Side-chain swaps in a nanobody against a pentapeptide repeat protein

The target is a bacterial pentapeptide repeat-containing protein.

Target sequence: MEKMRLDGANLQRANFSYAIMQLVNLKGADLMLANLEGAHMHAANLQEANLMLANMQKINLLDADLSGANLQGANLSGAILIKAKFDGATWTDGRICAPGSIGKCL

Starting nanobody, numbered sequentially along the chain: QVQLVESGGGLVQPGGSLRLSCVDSRSIISDFISNWYRQAPGKERELVAALLIDGETYYADSVKGRFTISRDNAKNTVYLQMRDLKPEDTAVYYCNLYDKRRNKPGPWGQGTQVTVSS

Structure prediction before any mutation:
């Protein structure tokens, strides 16, 4: 229920550092410049989210779906990306991740 | 066809200044988030500056206080003013326009070379 209220939300510059956010629905959300350092986002839906310039240091994205998300300029240092889906995402350097990008941008 | 074109690069001494320009004749630049990236030899491309639609700016730590991104809507041009240039700023610089409606970057141009040497 809570998760459905966050899809498409405008959350620019929001501070979710170290927040407990497993299974959250943030599909299409605008998280540009958000602070997600250390956030627990296991199995979160971040499809098509805007994460441009977000602080994602130490974020836990285990099993999260970031297909089609924009990660340009995001800081992923220390992030846990195991099983995270990045198909069609824009990577931190601006390249587009190939289909089958699991745990990394192909 | 028409594509994004960067210009204004060149050879400069340490401490010098350059102003880079970016035009894209198929885009109204005020509708986009404007970005400058750079790629030094043997390194990954990195975002160095961004100009948001509302005019707010972002800079990488390595260039903060030395580089200024701006746009001139009447000339439909994005600029990167670079001051106090250092040898580590040597790179090809790329402009890229991000369309927030599509949540995707636009096409890349060929870039403009900046070389800082003694």
């Amino acid at each position: 229920m809570e998760k459905m209220r966050l899809d498409g939300a405008n959350l620019q510059r929001a501070n979710f550092s170290y927040a407990i956010m497993q299974l959250v629905n943030l599909k299409g959300a605008d998280l540009m410049l958000a602070n997600l350092e250390g956030a627990h986002m296991h199995a979160a839906n971040l499809q098509e989210a805007n994460l441009m310039l977000a602080n994602m240091q130490k974020i836990n994205l285990l099993d999260a779906d970031l297909s089609g998300a924009n990660l340009q300029g995001a800081n992923l240092s220390g992030a846990i990306l195991i099983k995270a889906k990045f198909d069609g995402a824009t990577w931190t350097d601006g390249r587009i991740c190939a289909p089958g990008s699991i745990g990394k941008c192909l | 066809q028409v594509q994004l074109v960067e210009s204004g690069g060149g050879l400069v001494q340490p401490g010098g200044s350059l102003r880079l320009s970016c035009v894209d004749s198929r885009s109204i630049i005020s509708d986009f988030i404007s970005n400058w990236y750079r790629q030094a030899p043997g390194k990954e491309r990195e975002l160095v500056a961004a100009l948001l639609i509302d005019g707010e700016t972002y800079y990488a730590d390595s260039v903060k206080g030395r580089f200024t991104i701006s746009r001139d809507n009447a000339k439909n041009t994005v600029y990167l003013q670079m001051r106090d240039l250092k040898p580590e700023d040597t790179a090809v610089y790329y402009c890229n326009l991000y369309d927030k409606r599509r949540n995707k970057p636009g096409p890349w141009g060929q870039g403009t070379q900046v070389t800082v040497s003694s």

All structures and changes in binding described here are computed predictions, not laboratory measurements.

1. The first step is A50L/Y98F. The binder's A50, in CDR2, only grazes target L53, while Y98, in CDR3, lies against target M52 and N70 and hydrogen-bonds to the latter. The pair is predicted to be deleterious, so the starting sequence remains the working design. The variant has no reliable placement from which to read new contacts. Leucine may crowd a spot suited to alanine, or the tyrosine hydroxyl may be missed, but this step cannot separate the two.

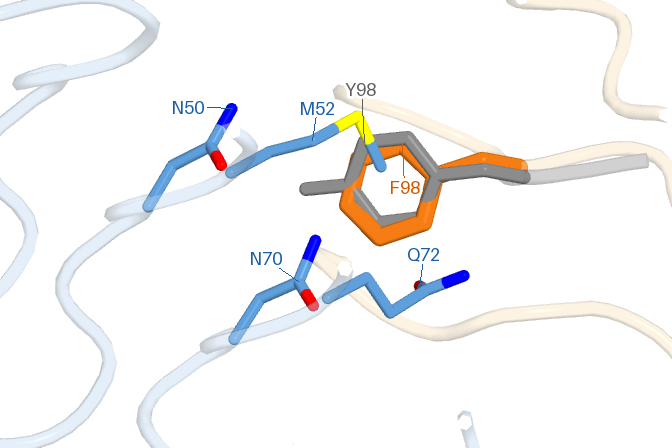
Y98F beside target N50, M52, N70 and Q72, with the old side chain in gray, the new one in orange and target residues in blue. In every panel, a dashed line is a polar contact in that particular model; the text counts only contacts that most of the models share.

2. N103K changes a CDR3 asparagine that hydrogen-bonds to the backbone of target E48 and A49 and rests on N50. The swap comes out ahead in the prediction and enters the working design. The lysine lies against target E48, where a positive charge plausibly suits the acidic neighbor. Contacts shift elsewhere too: binder N35 and Y58 gain hydrogen bonds to target Q72 and R13, respectively, and binder Y37 settles onto target G94. Meanwhile binder I33 leaves target M32, and binder Y98 loses its contact with target M52 and its hydrogen bond to N70. The gain may therefore owe as much to this reseating as to the charge.

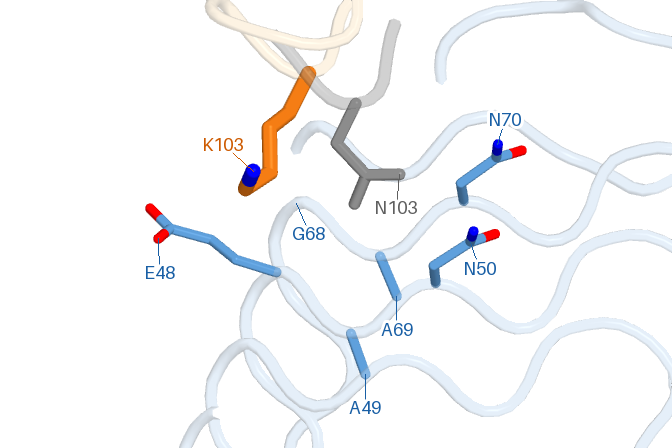
N103K with target E48, A49, N50 and the stretch from G68 to N70.

3. Both swaps in I53S/Y58W fall in CDR2. The binder's I53 has no consistent partner, whereas Y58 hydrogen-bonds to target R13 and lies across M32, L33 and L53. The combination is predicted to be beneficial, and both swaps are carried forward. S53 is also out of contact, and W58 keeps only target L53. Binder L52 now reaches target M52, while framework L47 of the binder loses target L53. These contacts do not readily explain the gain. The broad indole may cover the target leucine better, though a contribution from the serine cannot be excluded.

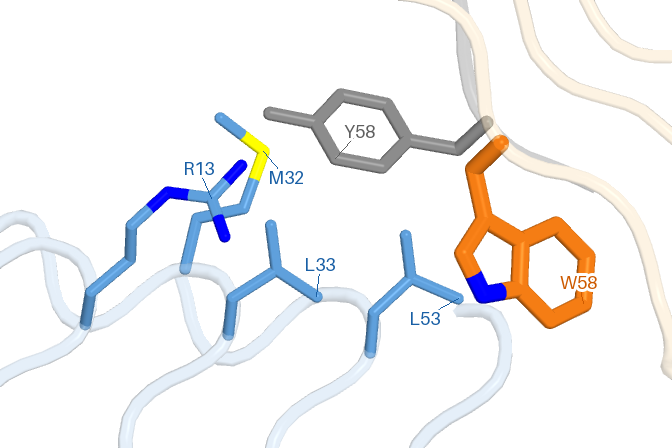
Y58W among target R13, M32, L33 and L53.

4. Y98F, now alone, removes the hydroxyl from a binder ring that sits against target N70, Q72 and T90. It comes out behind in the prediction, and the tyrosine stays. Phenylalanine touches the same residues, so no lost contact accounts for the result. All of these neighbors are polar, and the hydroxyl probably suits them better than a bare ring edge does, even without a steady hydrogen bond.

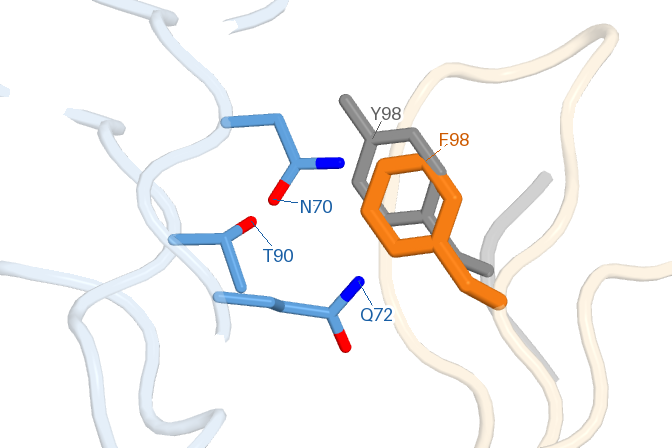
Y98F against target N70, Q72 and T90.

5. I33S/P105L alters two nonpolar contacts: I33 in the binder's CDR1 leans on target M52, and P105 in CDR3 rests on target T90 and I96. The prediction puts this variant far behind the working design, and it is dropped. No dependable binding arrangement emerges. Serine would give up hydrophobic contact with the methionine, and leucine would replace a compact ring that restrains the loop with a larger, more mobile side chain. Either or both could be responsible.

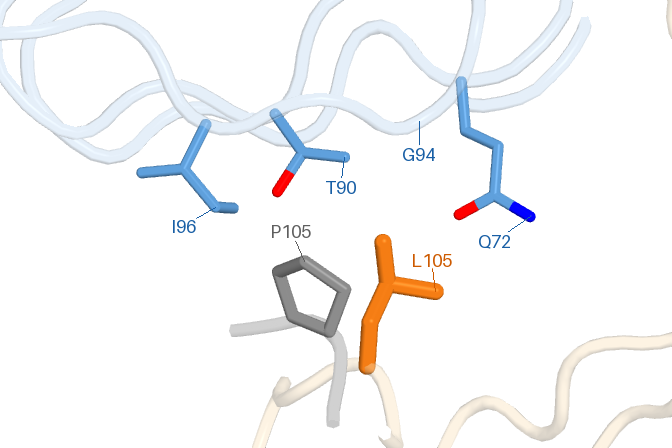
P105L near target Q72, T90, G94 and I96.

6. Next is N35S/W58F. Binder N35, in CDR1, hydrogen-bonds to target Q72, and binder W58 covers target L53. Together the swaps are predicted to be strongly deleterious, and neither is kept. The modelled complex is too uncertain to show what the new residues touch. Both are smaller than those they replace, so serine may fall short of the glutamine and phenylalanine may cover less of the leucine, but their shares in the loss are unknown.

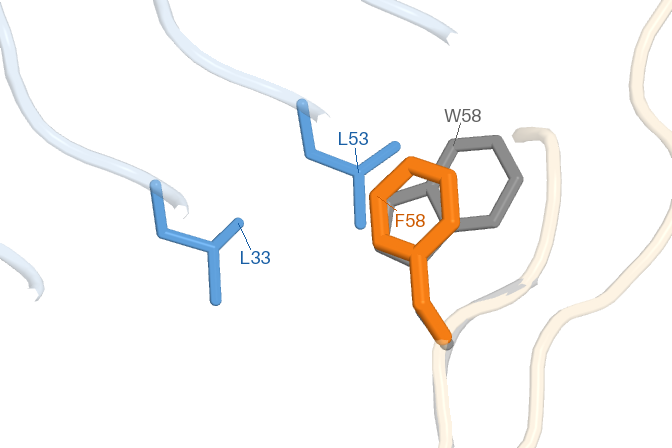
W58F with target L33 and L53, the variant superimposed on the earlier design's pose.

7. G55D/E56L changes adjacent CDR2 residues. The binder's G55 makes no lasting contact, and E56 forms a salt bridge with target R13. This pair comes out ahead in the prediction and becomes part of the working design. D55 stays off the target, L56 only brushes target R13 and M32, and binder L52 adds contact with target L53. The salt bridge thus appears dispensable, perhaps because an exposed ion pair gains little over being solvated. Closer nonpolar packing around binder L52 may supply the benefit, which cannot be assigned to either swap alone.

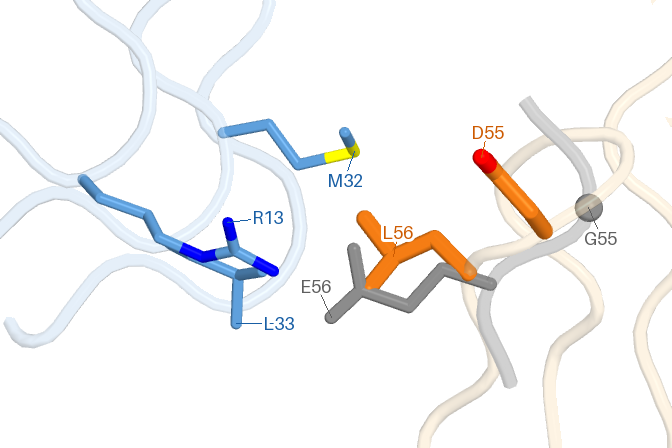
G55D/E56L alongside target R13, M32 and L33.

8. I28V shortens a CDR1 side chain that has no regular contact with the target. The swap is predicted to be neutral, and the working design keeps its isoleucine. Valine finds no partner either, as one might expect of a conservative change away from the interface.

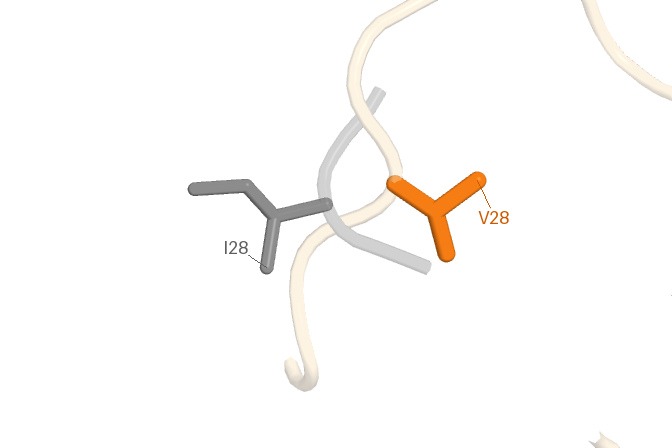
I28V, with no target residue close enough to draw.

9. S30A takes the hydroxyl off another CDR1 residue that does not engage the target. The variant comes out about level in the prediction and is not adopted. Alanine is equally uninvolved, which suggests that the hydroxyl does little to hold the loop in its binding shape.

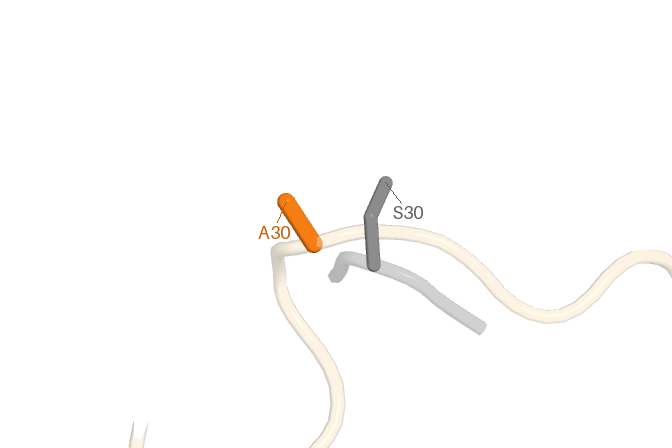
S30A, with no target residue in drawing range.

10. With Y98D, a short acidic side chain replaces the binder ring that lies on target N70, Q72 and T90. The predicted effect is severely deleterious, so the working design is unchanged. The nanobody can no longer be placed with confidence. Aspartate probably cannot span the surface the ring covered, and partly burying its charge would be costly. Taken with step 4, this suggests that the site favors both an aromatic ring and a polar tip.

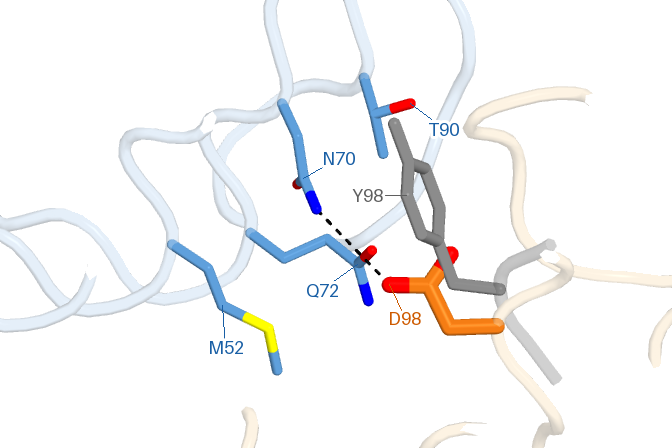
Y98D with target M52, N70, Q72 and T90.

11. F32K puts a charge in place of a CDR1 aromatic residue with no stable target contact. In the prediction the swap is neutral, and it is left out. Lysine also stays clear of the target. Tolerance of such different chemistry suggests that the phenylalanine is not an important support for the binding surface, although it sits next to binder I33.

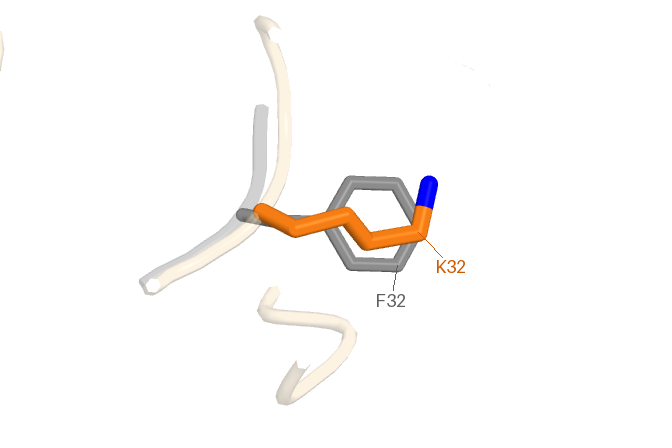
F32K, with no target residue near enough to be shown.

12. Y98K/K103Q acts on CDR3. Binder Y98 rests on target N70, Q72 and T90, and in the current working design K103 hydrogen-bonds to the backbone of target E48. The variant falls far behind in the prediction and is set aside. Its position on the target is too doubtful for contacts to be assigned. A flexible lysine is probably a poor substitute for the flat ring, in keeping with the earlier swaps at position 98, but removing the positive charge beside target E48 may cost something as well.

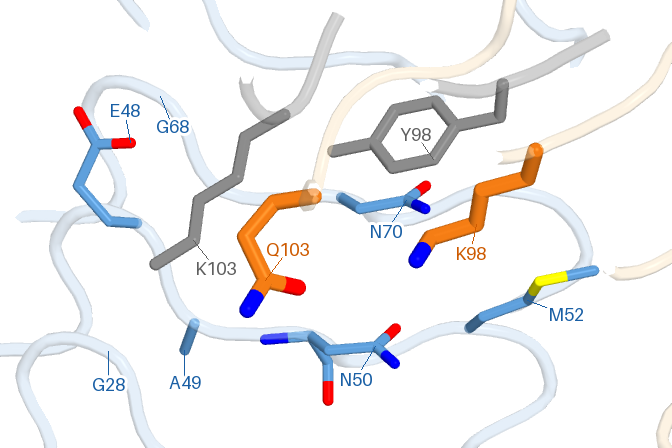
Y98K/K103Q amid target residues including E48, N50, M52 and N70.

13. I33V/Y98S shrinks the binder's isoleucine on target M52 and its tyrosine on target N70, Q72 and T90. This step is predicted to be highly deleterious, and both original residues stay. There is no trustworthy bound structure to inspect. Losing the ring is the more drastic chemical change and the likelier cause, although the valine's own effect is not isolated.

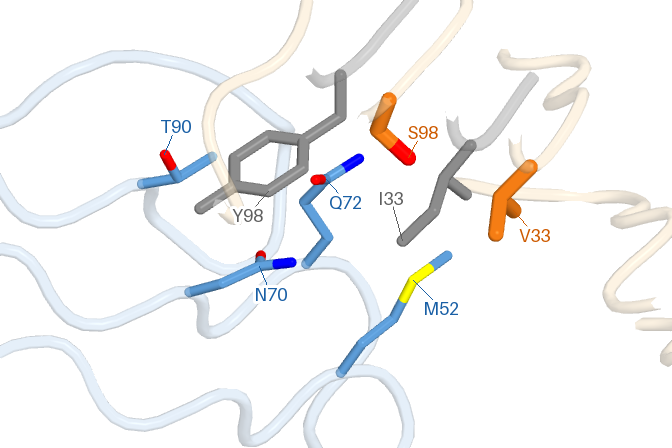
I33V/Y98S facing target M52, N70, Q72 and T90.

14. K104R exchanges one basic residue for another at a CDR3 position with no persistent target contact. It comes out roughly even in the prediction, so the lysine is retained. Arginine just reaches target T90, and such a glancing touch is apparently too small to matter.

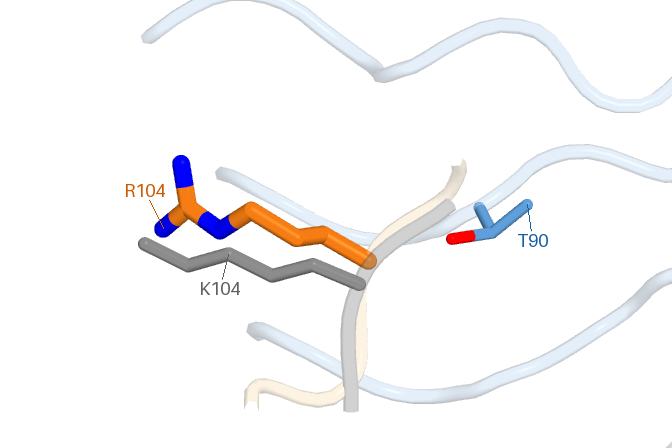
K104R next to target T90.

15. D31G removes an acidic CDR1 side chain that has no settled partner on the target. The predicted outcome is neutral, and the working design stands. Glycine makes no regular contact either, and neither the lost charge nor the added backbone freedom seems to affect the interface.

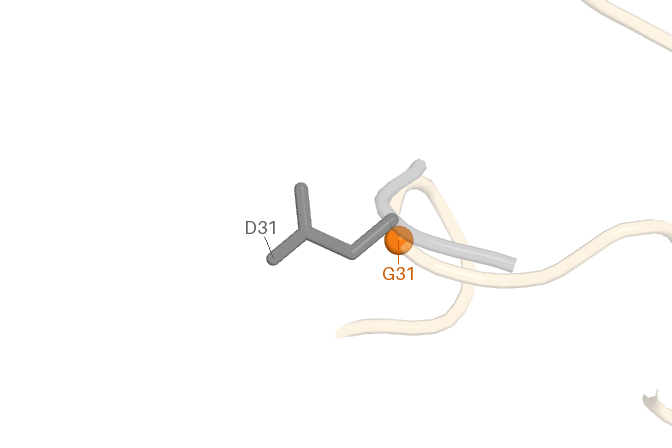
D31G, with no target residue sufficiently close to appear.

16. S30A/F32K combines the CDR1 swaps of steps 9 and 11, at positions that lack steady contact with the target. The pair is predicted to be neutral and is not taken up. Both new residues remain disengaged, and there is no sign that they do together what neither does alone.

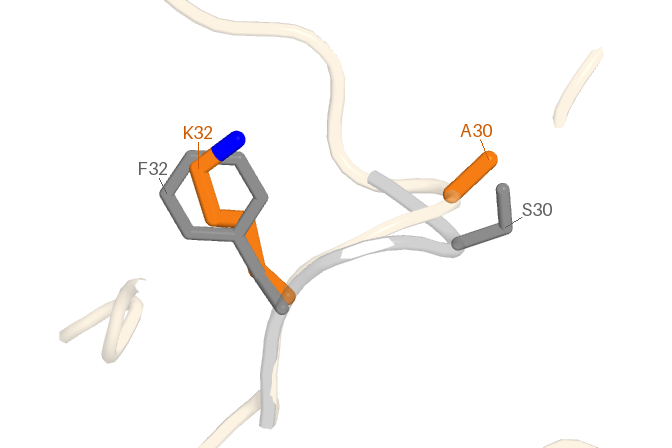
S30A/F32K, with no target residue nearby to draw.

The best design overall is the one reached in step 7, which carries I53S/G55D/E56L/Y58W/N103K. It comes out far ahead of the starting nanobody in the prediction, and its interface is modelled with moderate confidence.

Final sequence: QVQLVESGGGLVQPGGSLRLSCVDSRSIISDFISNWYRQAPGKERELVAALLSDDLTWYADSVKGRFTISRDNAKNTVYLQMRDLKPEDTAVYYCNLYDKRRKKPGPWGQGTQVTVSS

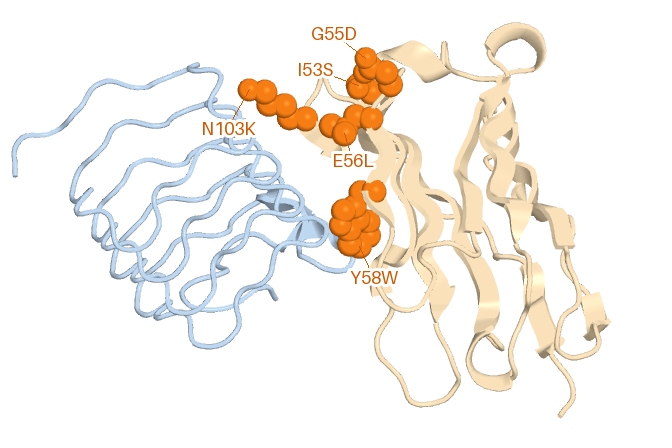
The whole final complex, with the target in pale blue, the binder in pale orange and side chains that differ from the start as orange spheres.

Against this target, the predictions most clearly favor tyrosine at binder position 98, lying on the polar patch of target N70, Q72 and T90. Phenylalanine does worse there, and every variant without the ring does far worse. They also favor lysine over asparagine at binder position 103, beside target E48.

The target's nonpolar patch of M32, M52 and L53 is met by hydrophobic binder residues I33, L52 and W58, and the nearby salt bridge to target R13 appears unnecessary. Binder N35 supplies a hydrogen-bonding amide for target Q72, and binder P105 a compact ring for target T90 and I96. Positions 33, 35, 56, 58 and 105 change only in paired swaps, so their individual preferences are less certain. The binder's framework also contributes, with Y37 on target Q72, D93 and G94, R45 on the backbone of target D93, and W108 on target G94, though these binder residues, like L52, are never varied.

The swaps tried at binder positions 28, 30, 31, 32 and 104 make little predicted difference. What the predictions favor is keeping the contact residues full-sized and matched to their patch: avoid replacing Y98, and be wary of shrinking I33, N35 or W58, or of putting leucine in place of A50 or P105.